A nanobody against a Bacillus sigma factor: residue swaps at the interface

The target is a sigma-70 family RNA polymerase sigma factor from the Bacillus cereus group, possibly one domain of it. Sigma factors guide bacterial RNA polymerase to promoters.

Target sequence: MAKAIEDVRVMSDEEFMSKYENLVHHFIWKRYKGRLDIVKGNTGLEMEDLVQCGMIGLIKARRDFNPNLGYQFSTYAIPKIHGEVGKLIMNSHKIKVPRTLYILRGK

The binder is a nanobody of 116 residues, numbered here sequentially along the chain. Its three binding loops are CDR1, CDR2 and CDR3.

Starting nanobody: QVQLVESGGGLVQPGGRLRLSCAASGFTDDIDWMQWYRQSPGTERELVAAIDVDDGSADYGDSVKGRFTISRDNAKTTVYLEMNSLKPEDTATYYCSALAGFGQYWGRGTQVTVSS

This is the structural model for those sequences.
Amino acid sequence: MAKAIEDVRVMSDEEFMSKYENLVHHFIWKRYKGRLDIVKGNTGLEMEDLVQCGMIGLIKARRDFNPNLGYQFSTYAIPKIHGEVGKLIMNSHKIKVPRTLYILRGK
Amino acid sequence: QVQLVESGGGLVQPGGRLRLSCAASGFTDDIDWMQWYRQSPGTERELVAAIDVDDGSADYGDSVKGRFTISRDNAKTTVYLEMNSLKPEDTATYYCSALAGFGQYWGRGTQVTVSS
């Protein structure tokens, strides 16, 4: 049975957040539920930081979503949420290449 | 090193069938989601099907619903796309993708051509 595909772009902001905020929480919990201590140790990020970043991915997915393609909004959104959170984690690693080593590579 | 390898593409007549496979190797993180995308020349890459590797739930684009089935093996390292009732419109390069760890990973693609 085919489900109706919601056009999340025409929802009010309040309705959209009410329906889809938990998608971000669920994805973060599912993906990181045994890894939060490791992420915190490597980056200093907390669960709330990951969720806020995932909300950026959710908002980008809403803006770009085409309901005429036939898949649910959540299916479209999950890669976008994952990508934003992954970028945050990679960019927040506490151990970075020191500037002096970076300069020597360029010489 | 992380690798996704697609296979099973080929030339087929309209109404035919093909089964694509995507074998994952070298992943140190668990794979959470696997997807199939496709792309024809001059178009943007289109999400065709996706599967949650843990619980098996799947979703499909309208253009392939009822004709394509995405599935995974018990080891959760290979995903399949069973393609039935193929149409010329299904002609494309099909790419496997996986969400794992902090990244999205892509295979090199396999060509599917549907032509009489």

The target site is mostly helical, with a short loop around Gly70 to Gln72. It mixes basic residues (Lys30, Arg31, Arg35), aromatic ones (Phe27, Tyr32, Tyr71), polar ones (Ser74, Thr75) and greasy ones (Ile78, Pro79, Ile89, Met90). The structures and effects described here are computed, not measured: they are likely but unverified predictions from a structural model. The starting nanobody, the first working design, has no reliably modelled placement on the target.

1. Q: If you can, please tell me: with the p.Asp29Gln + p.Leu99Ser + p.Ala100Asn + p.Gln104Met mutant, does the binder become less sticky toward the target?
A: Yes, it is predicted to be less sticky, so the working design stays as it was. The first swap removes a negative charge from CDR1. The other three alter CDR3, where Leu99 and Ala100 give way to polar side chains and Gln104 to a greasy one. Neither the old nor the new binder has a trustworthy placement, so no contacts can explain the drop.

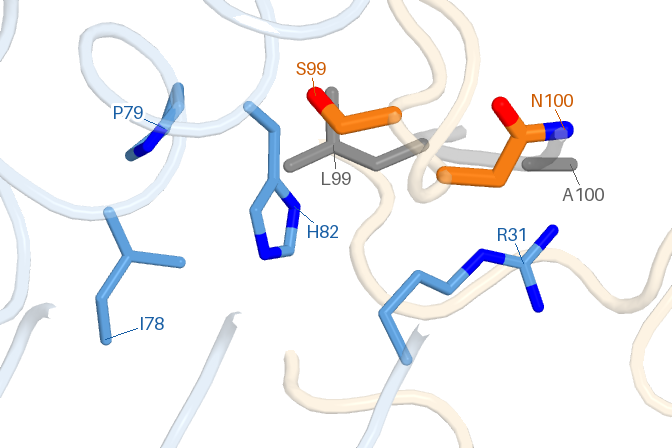
Close-up of p.Leu99Ser and p.Ala100Asn near target residues Arg31, Ile78, Pro79 and His82, with the old side chains gray, the new ones orange and the target's residues blue. In every panel, a dashed line is a polar contact in that particular model; the text counts only contacts that most of the models share.

2. Q: Comment on whether p.Asp32Pro + p.Ala50Leu + p.Asp52Ser + p.Asp54Ser favours or disfavours binding to the target.
A: It is predicted to disfavour binding, and the working design is kept. These swaps take three acidic side chains out of CDR1 and CDR2 and enlarge Ala50. The model again places neither version reliably. Losing negative charge beside a site that holds Lys30 and Arg31 is a possible reason, but no modelled contact confirms it.

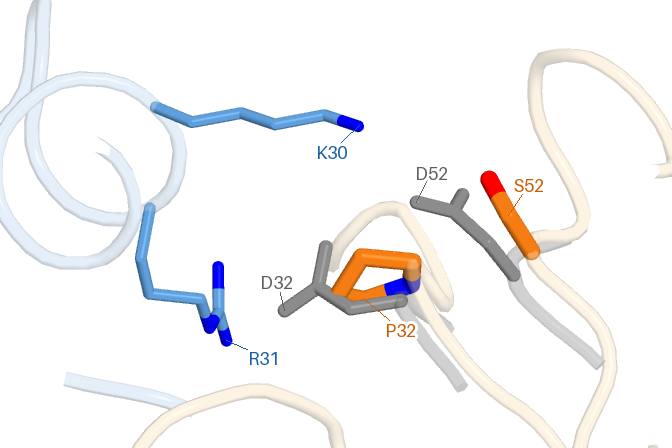
Close-up of p.Asp32Pro and p.Asp52Ser near target residues Lys30 and Arg31.

3. Q: Is it true that p.Phe102Tyr + p.Gly103Glu would leave binding to the target unaffected?
A: No, binding is predicted to rise, and this mutant becomes the working design. Both swaps sit in CDR3, and the binder now has a readable placement. Tyr102 lies against the target's Tyr32, Gly86, Ile89 and Met90. Glu103 hydrogen-bonds to His82 through its backbone and rests on Met90. An aromatic ring with a polar hydroxyl plausibly suits this mixed patch, though the two swaps came together and cannot be credited separately.

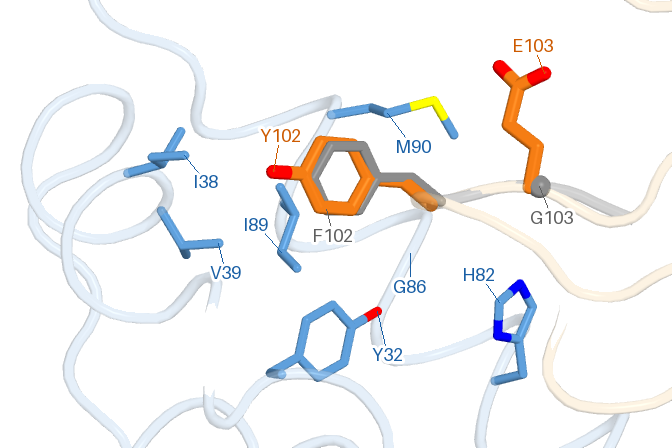
Close-up of p.Phe102Tyr and p.Gly103Glu near target residues Tyr32, Ile38, Val39, His82, Gly86, Ile89 and Met90.

4. Q: Consider p.Asp54Glu + p.Asp59Ala + p.Leu99Phe + p.Tyr102Asp. Does it raise, lower, or preserve binding to the target?
A: It is predicted to lower it by a large margin, so the working design stands. Before the swaps, Asp54 in CDR2 forms a salt bridge with Lys30. Asp59, also in CDR2, touches Tyr71 and Thr75 and hydrogen-bonds to Thr75 and to the backbone of Gln72. In CDR3, Leu99 nestles against Ile78, Pro79 and His82, while Tyr102 covers its own patch. The mutant has no dependable placement. Ala59 cannot replace the side-chain hydrogen bonds, which may contribute, but the four effects are not separable.

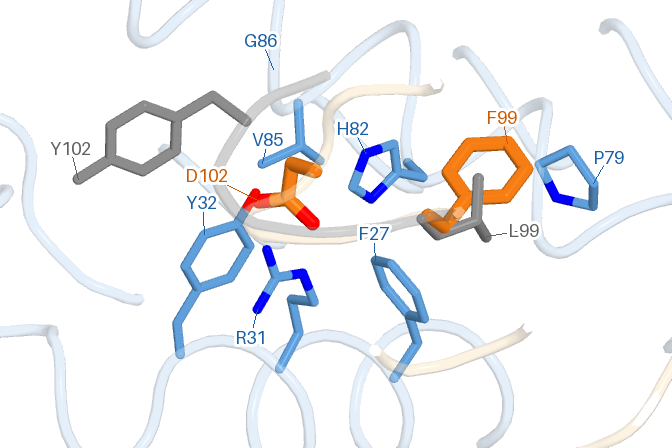
Close-up of p.Tyr102Asp and p.Leu99Phe, laid onto the earlier design's pose, near target residues Phe27, Arg31, Tyr32, Pro79, His82, Val85 and Gly86.

5. Q: Does p.Leu99Ala + p.Gln104Glu reduce binding to the target?
A: Yes, the model expects a large reduction, and the working design is unchanged. Both positions are in CDR3. Leu99 fills space against the target's Ile78, Pro79 and His82, whereas Gln104 only grazes Pro79 and His82. Neither contact can be read in the mutant. Alanine is much smaller than leucine, so lost greasy contact is a likely factor, but the added charge at position 104 may matter too.

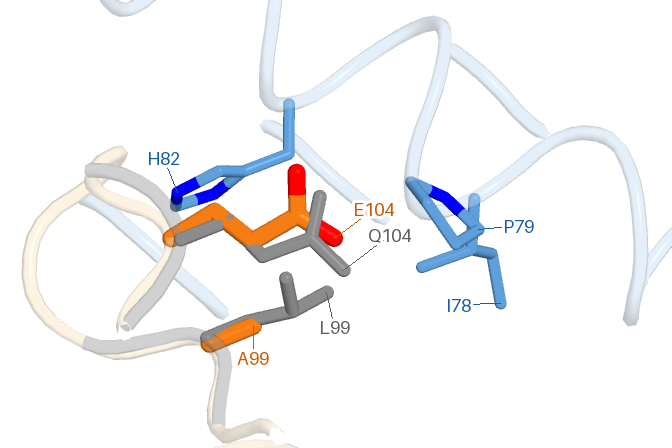
Close-up of p.Leu99Ala and p.Gln104Glu, laid onto the earlier design's pose, near target residues Ile78, Pro79 and His82.

6. Q: If you can, please tell me: with the p.Asp29Asn + p.Ala50Val + p.Asp59Thr + p.Gly101Arg mutant, does the binder become less sticky toward the target?
A: Yes, far less sticky by prediction, and the working design is retained. In that design, Asp29 of CDR1 makes a salt bridge with Arg35. In CDR2, Ala50 skims Thr75 and Asp59 holds Tyr71, Gln72 and Thr75. In CDR3, the backbone of Gly101 hydrogen-bonds to Arg31. The mutant's placement is uncertain. Asn29 has no charge to pair with Arg35, which is one plausible cost among four simultaneous swaps.

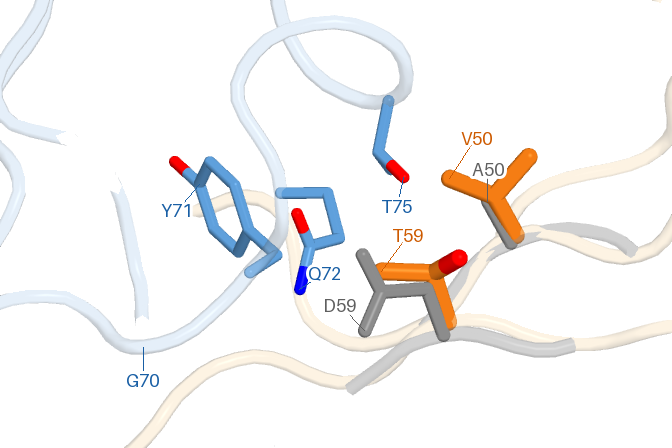
Close-up of p.Asp59Thr and p.Ala50Val, laid onto the earlier design's pose, near target residues Gly70, Tyr71, Gln72 and Thr75.

7. Q: Comment on whether p.Tyr102Trp favours or disfavours binding to the target.
A: It is predicted to disfavour binding, so Tyr102 stays in the working design. This single CDR3 swap keeps an aromatic residue against Tyr32, Gly86 and Ile89. Trp102 adds Val39 but loses Met90, and neighbouring Glu103 also leaves Met90. Gly101 gains a backbone hydrogen bond to His82, which evidently does not compensate in the prediction. Tryptophan's larger ring system may fit less well here.

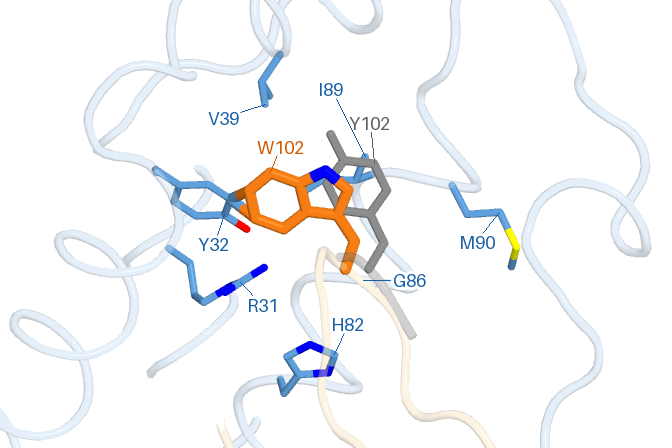
Close-up of p.Tyr102Trp near target residues Arg31, Tyr32, Val39, His82, Gly86, Ile89 and Met90.

8. Q: Is it true that p.Glu103Phe would leave binding to the target unaffected?
A: No, binding is predicted to drop, and Glu103 remains in the working design. This residue, in CDR3, hydrogen-bonds to the target's His82 through its backbone and lies against Met90. With Phe103 the placement is no longer reliable. The swap trades a charged side chain for a bulky greasy one, but the old contacts do not show clearly why that hurts.

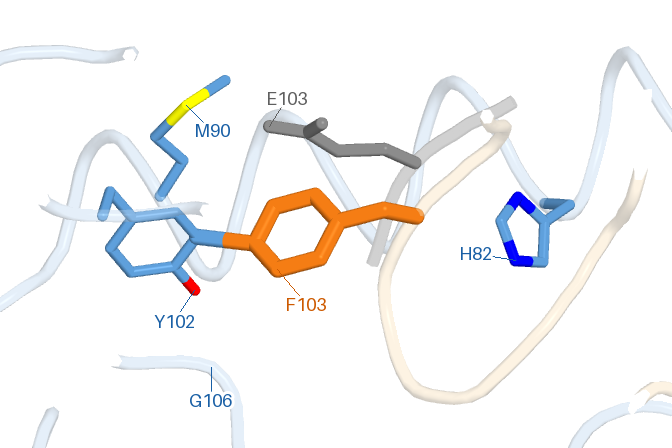
Close-up of p.Glu103Phe near target residues His82, Met90, Tyr102 and Gly106.

9. Q: Consider p.Asp59Leu + p.Gly101Tyr. Does it raise, lower, or preserve binding to the target?
A: It is expected to lower it greatly, and the working design is kept. Asp59 in CDR2 hydrogen-bonds to Thr75 and to the backbone of Gln72 while touching Tyr71. Gly101 in CDR3 offers a backbone hydrogen bond to Arg31. No firm placement survives the two swaps. Leucine's side chain cannot hydrogen-bond, a likely loss at position 59, although the bulk added at 101 may also contribute.

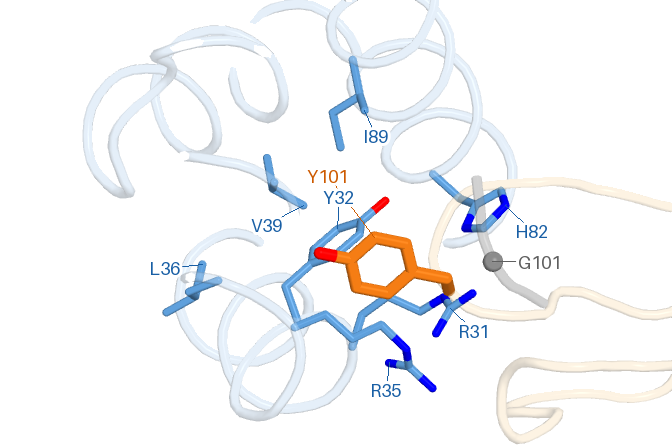
Close-up of p.Gly101Tyr, laid onto the earlier design's pose, near target residues Arg31, Tyr32, Arg35, Leu36, Val39, His82 and Ile89.

10. Q: Does p.Asp29Thr + p.Asp32Glu + p.Gly101Val + p.Tyr102Trp reduce binding to the target?
A: Yes, a reduction is predicted, and the working design does not change. In CDR1, Asp29 pairs with Arg35, and Asp32 both touches Arg31 and forms a salt bridge with it. In CDR3, Gly101 hydrogen-bonds to Arg31 through its backbone and Tyr102 covers the Tyr32 patch. None of these contacts can be confirmed in the mutant. Thr29 lacks the charge needed to pair with Arg35, but the share of each swap is unknown.

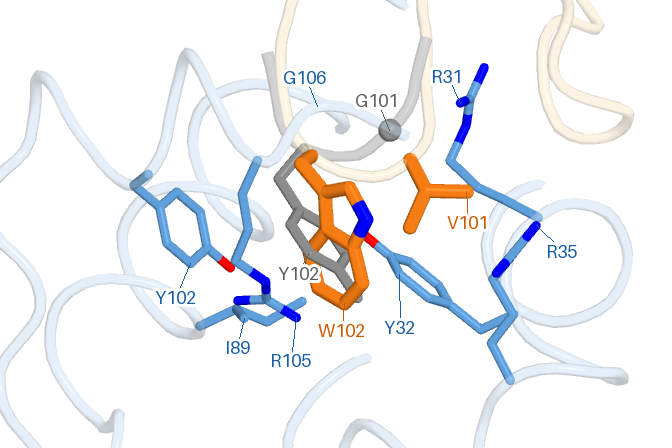
Close-up of p.Tyr102Trp and p.Gly101Val near target residues Arg31, Tyr32, Arg35, Ile89, Tyr102, Arg105 and Gly106.

11. Q: If you can, please tell me: with the p.Asp59Thr mutant, does the binder become less sticky toward the target?
A: Yes, the model makes it far less sticky, and Asp59 stays. Here the CDR2 position is tested alone. Aspartate touches Tyr71 and Thr75, and its side chain hydrogen-bonds to Thr75 and to the backbone of Gln72. With threonine, the binder has no well-supported placement. Threonine is polar but carries no charge, so polarity alone seems not to be enough here.

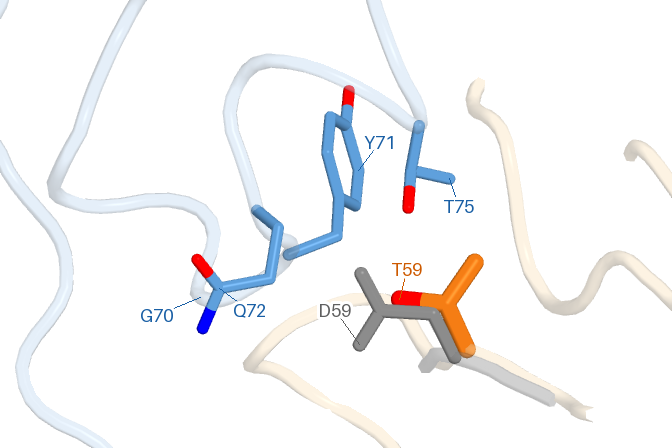
Close-up of p.Asp59Thr, laid onto the earlier design's pose, near target residues Gly70, Tyr71, Gln72 and Thr75.

12. Q: Comment on whether p.Asp52Glu + p.Tyr102Phe favours or disfavours binding to the target.
A: It is predicted to disfavour binding strongly, so the working design is retained. Asp52 in CDR2 forms a salt bridge with the target's Lys30, and Tyr102 in CDR3 sits on Tyr32, Gly86, Ile89 and Met90. The mutant's contacts cannot be read with confidence. Glu52 keeps the charge on a longer side chain, while Phe102 keeps the ring but loses the hydroxyl. Either change could be responsible.

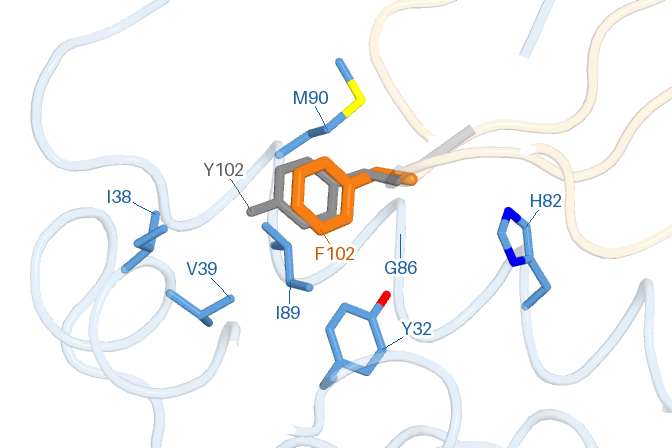
Close-up of p.Tyr102Phe near target residues Tyr32, Ile38, Val39, His82, Gly86, Ile89 and Met90.

13. Q: Is it true that p.Asp32Phe would leave binding to the target unaffected?
A: No, binding is predicted to rise by a large margin, and Phe32 enters the working design. This single CDR1 swap gives up a salt bridge with Arg31. In return, the phenylalanine sits among Phe27, Arg31 and His82. Nearby Trp33 now touches Thr75, while Gly101 loses its backbone hydrogen bond to Arg31. The likely reason is that a greasy aromatic ring suits the ring-bearing neighbours better than a charge does.

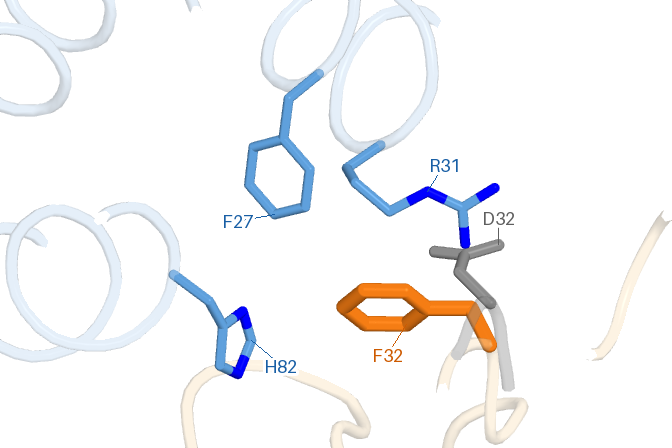
Close-up of p.Asp32Phe near target residues Phe27, Arg31 and His82.

14. Q: Consider p.Phe32Ser + p.Trp33Ile + p.Ser57Gly + p.Glu103Gly. Does it raise, lower, or preserve binding to the target?
A: It is predicted to lower it sharply, and the working design holds. Before the swaps, Phe32 covers Phe27, Arg31 and His82, and Trp33, also in CDR1, rests on Thr75 and Ile78. Ser57 in CDR2 has no steady contact, while Glu103 in CDR3 engages His82 and Met90. The mutant cannot be placed reliably. Small, polar Ser32 cannot supply the aromatic surface of Phe32, a probable part of the loss, though four swaps are mixed.

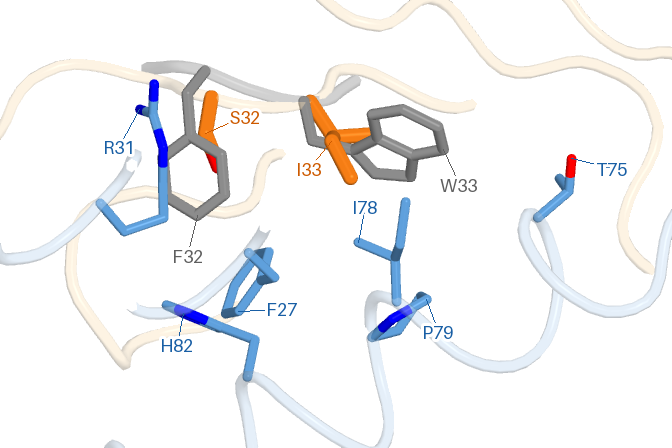
Close-up of p.Trp33Ile and p.Phe32Ser, laid onto the earlier design's pose, near target residues Phe27, Arg31, Thr75, Ile78, Pro79 and His82.

15. Q: Does p.Trp33Met + p.Met34Asn + p.Asp52Phe + p.Ser57Arg reduce binding to the target?
A: No, it is predicted to increase it, and all four swaps join the working design. In CDR1, Met33 keeps the contacts with Thr75 and Ile78 and adds Pro79, while position 34 has no steady target contact before or after. In CDR2, Phe52 gives up the salt bridge with Lys30 for light contact with Ser74, Thr75 and Ile78, and Arg57 brushes Ser74 and Thr75. More greasy contact may help, but the gain belongs to the group.

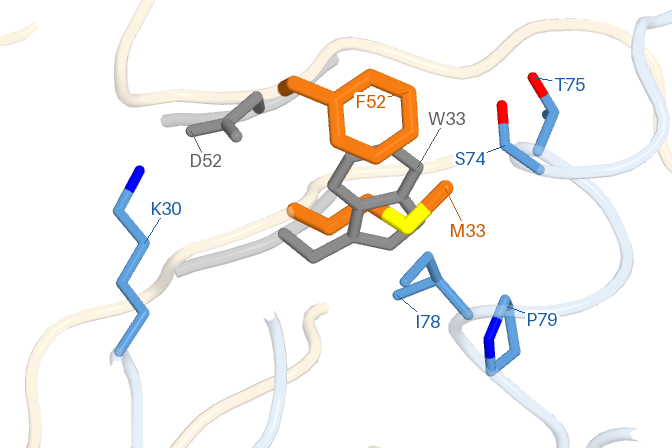
Close-up of p.Trp33Met and p.Asp52Phe near target residues Lys30, Ser74, Thr75, Ile78 and Pro79.

16. Q: If you can, please tell me: with the p.Phe52Asn + p.Asp59His mutant, does the binder become less sticky toward the target?
A: Yes, much less sticky in the model, so the working design stays. Both swaps are in CDR2. Phe52 has only light contact with Ser74, Thr75 and Ile78, whereas Asp59 holds Tyr71, Gln72 and Thr75 by touch and hydrogen bonds. The mutant has no clear placement. Histidine removes the negative charge at position 59, which probably matters, but the effect of Asn52 is not isolated.

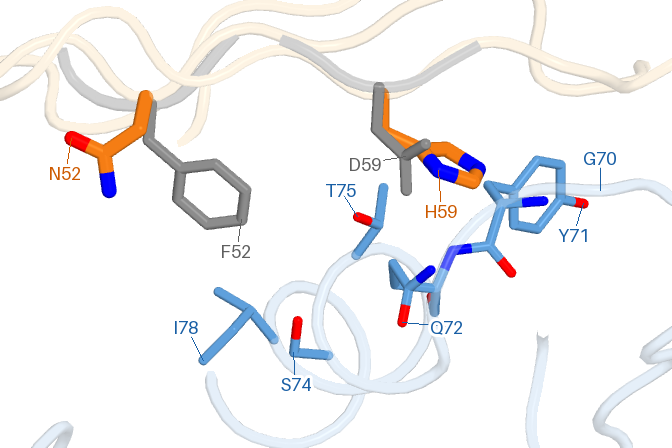
Close-up of p.Asp59His and p.Phe52Asn, laid onto the earlier design's pose, near target residues Gly70, Tyr71, Gln72, Ser74, Thr75 and Ile78.

17. Q: Comment on whether p.Arg57Ser + p.Asp59Asn favours or disfavours binding to the target.
A: It is predicted to disfavour binding strongly, and the working design is unchanged. This time the placement can be read. Asn59 still touches Tyr71 and Thr75 and hydrogen-bonds to the backbone of Gln72, but the hydrogen bond to Thr75 is gone. Ser57 loses Arg57's light contacts, and Met33 moves off Thr75. Asparagine resembles aspartate in size but is uncharged, so the charge itself may matter, with some doubt left by the second swap.

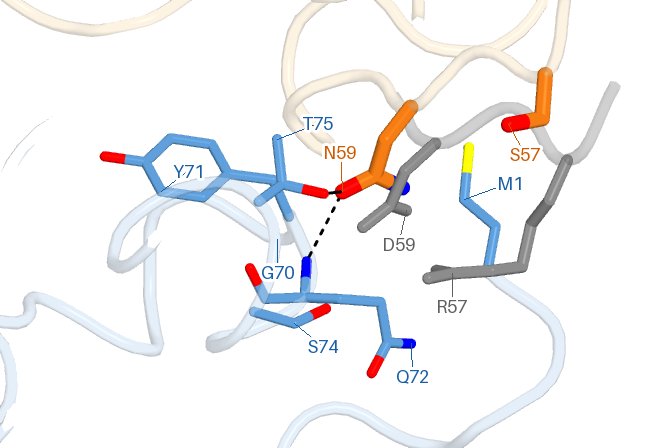
Close-up of p.Asp59Asn and p.Arg57Ser near target residues Met1, Gly70, Tyr71, Gln72, Ser74 and Thr75.

18. Q: Is it true that p.Asp59Tyr would leave binding to the target unaffected?
A: No, binding is predicted to drop steeply, and the working design keeps Asp59. This swap is made alone, so the loss belongs to position 59. Aspartate's contacts with Tyr71, Gln72 and Thr75 are replaced by none that can be trusted. Tyrosine can still form hydrogen bonds, but it is far larger and normally uncharged, which probably makes it a poor substitute.

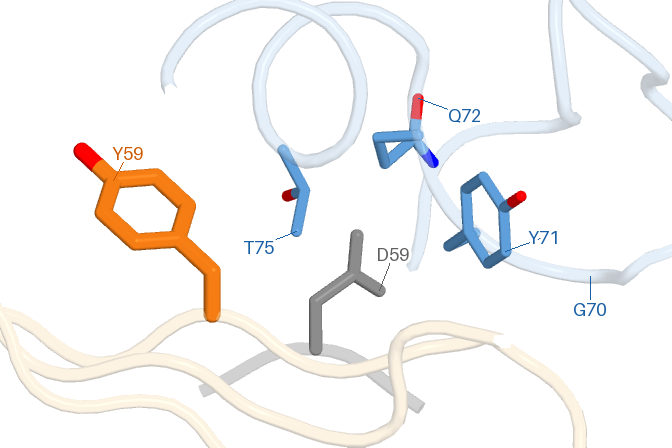
Close-up of p.Asp59Tyr near target residues Gly70, Tyr71, Gln72 and Thr75.

19. Q: Consider p.Phe32Asp + p.Phe52Trp + p.Tyr102Phe + p.Glu103Asp. Does it raise, lower, or preserve binding to the target?
A: It is predicted to lower it by a wide margin, and the working design remains. Phe32 lies on Phe27, Arg31 and His82, Phe52 lightly meets Ser74, Thr75 and Ile78, and Tyr102 now covers Tyr32, Arg35 and Ile89. Glu103 still engages His82 and Met90. The mutant has no reliable placement. Restoring Asp32 removes the aromatic ring favoured earlier, a likely cost, but the other swaps may add to it.

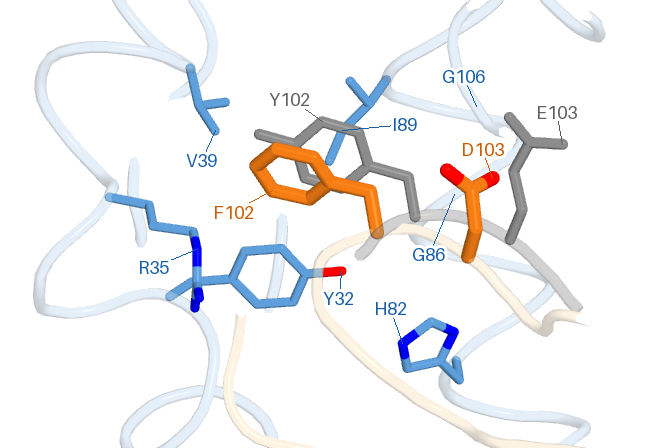
Close-up of p.Tyr102Phe and p.Glu103Asp near target residues Tyr32, Arg35, Val39, His82, Gly86, Ile89 and Gly106.

The overall best is therefore the working design that gained Met33, Asn34, Phe52 and Arg57, on top of Phe32, Tyr102 and Glu103. It is predicted to bind far better than the starting nanobody, with a confidently modelled interface.

Final nanobody: QVQLVESGGGLVQPGGRLRLSCAASGFTDDIFMNQWYRQSPGTERELVAAIFVDDGRADYGDSVKGRFTISRDNAKTTVYLEMNSLKPEDTATYYCSALAGYEQYWGRGTQVTVSS

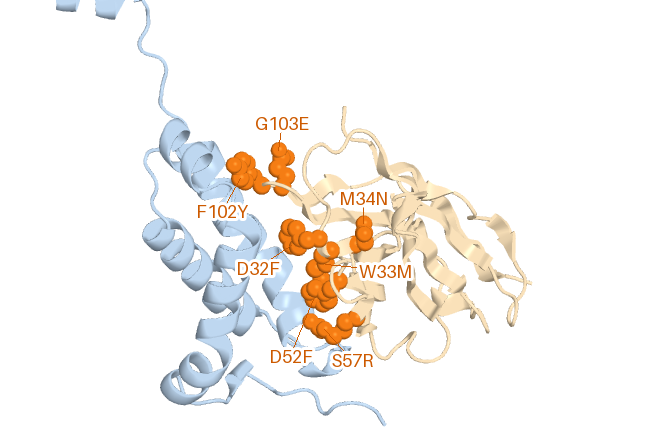
The whole final complex, with the target pale blue, the binder pale orange and the side chains that differ from the start shown as orange spheres.

Q: What does this target want from a binder?
A: The predictions favour aspartate at binder position 59 most clearly. It serves Tyr71, Gln72 and Thr75, and every replacement tried comes with a large predicted loss, including threonine and tyrosine on their own. At position 32, they favour phenylalanine over aspartate beside Phe27, Arg31 and His82. At position 102, they favour tyrosine: tryptophan alone is worse, and phenylalanine fares badly in company with other swaps.

Other lessons are less certain. Glu103 is preferred to phenylalanine, but its other replacements were tested only in groups. Leu99 appears to suit the greasy surface of Pro79 and His82, and Asp29 and Asp54 offer charge partners for Arg35 and Lys30, yet none of these was tested alone. Met33 and Phe52 arrived together with two other swaps, so their separate value is unknown. On present predictions, the things to avoid are losing the acid at 59, putting a small or charged side chain at 32, and trading away Tyr102.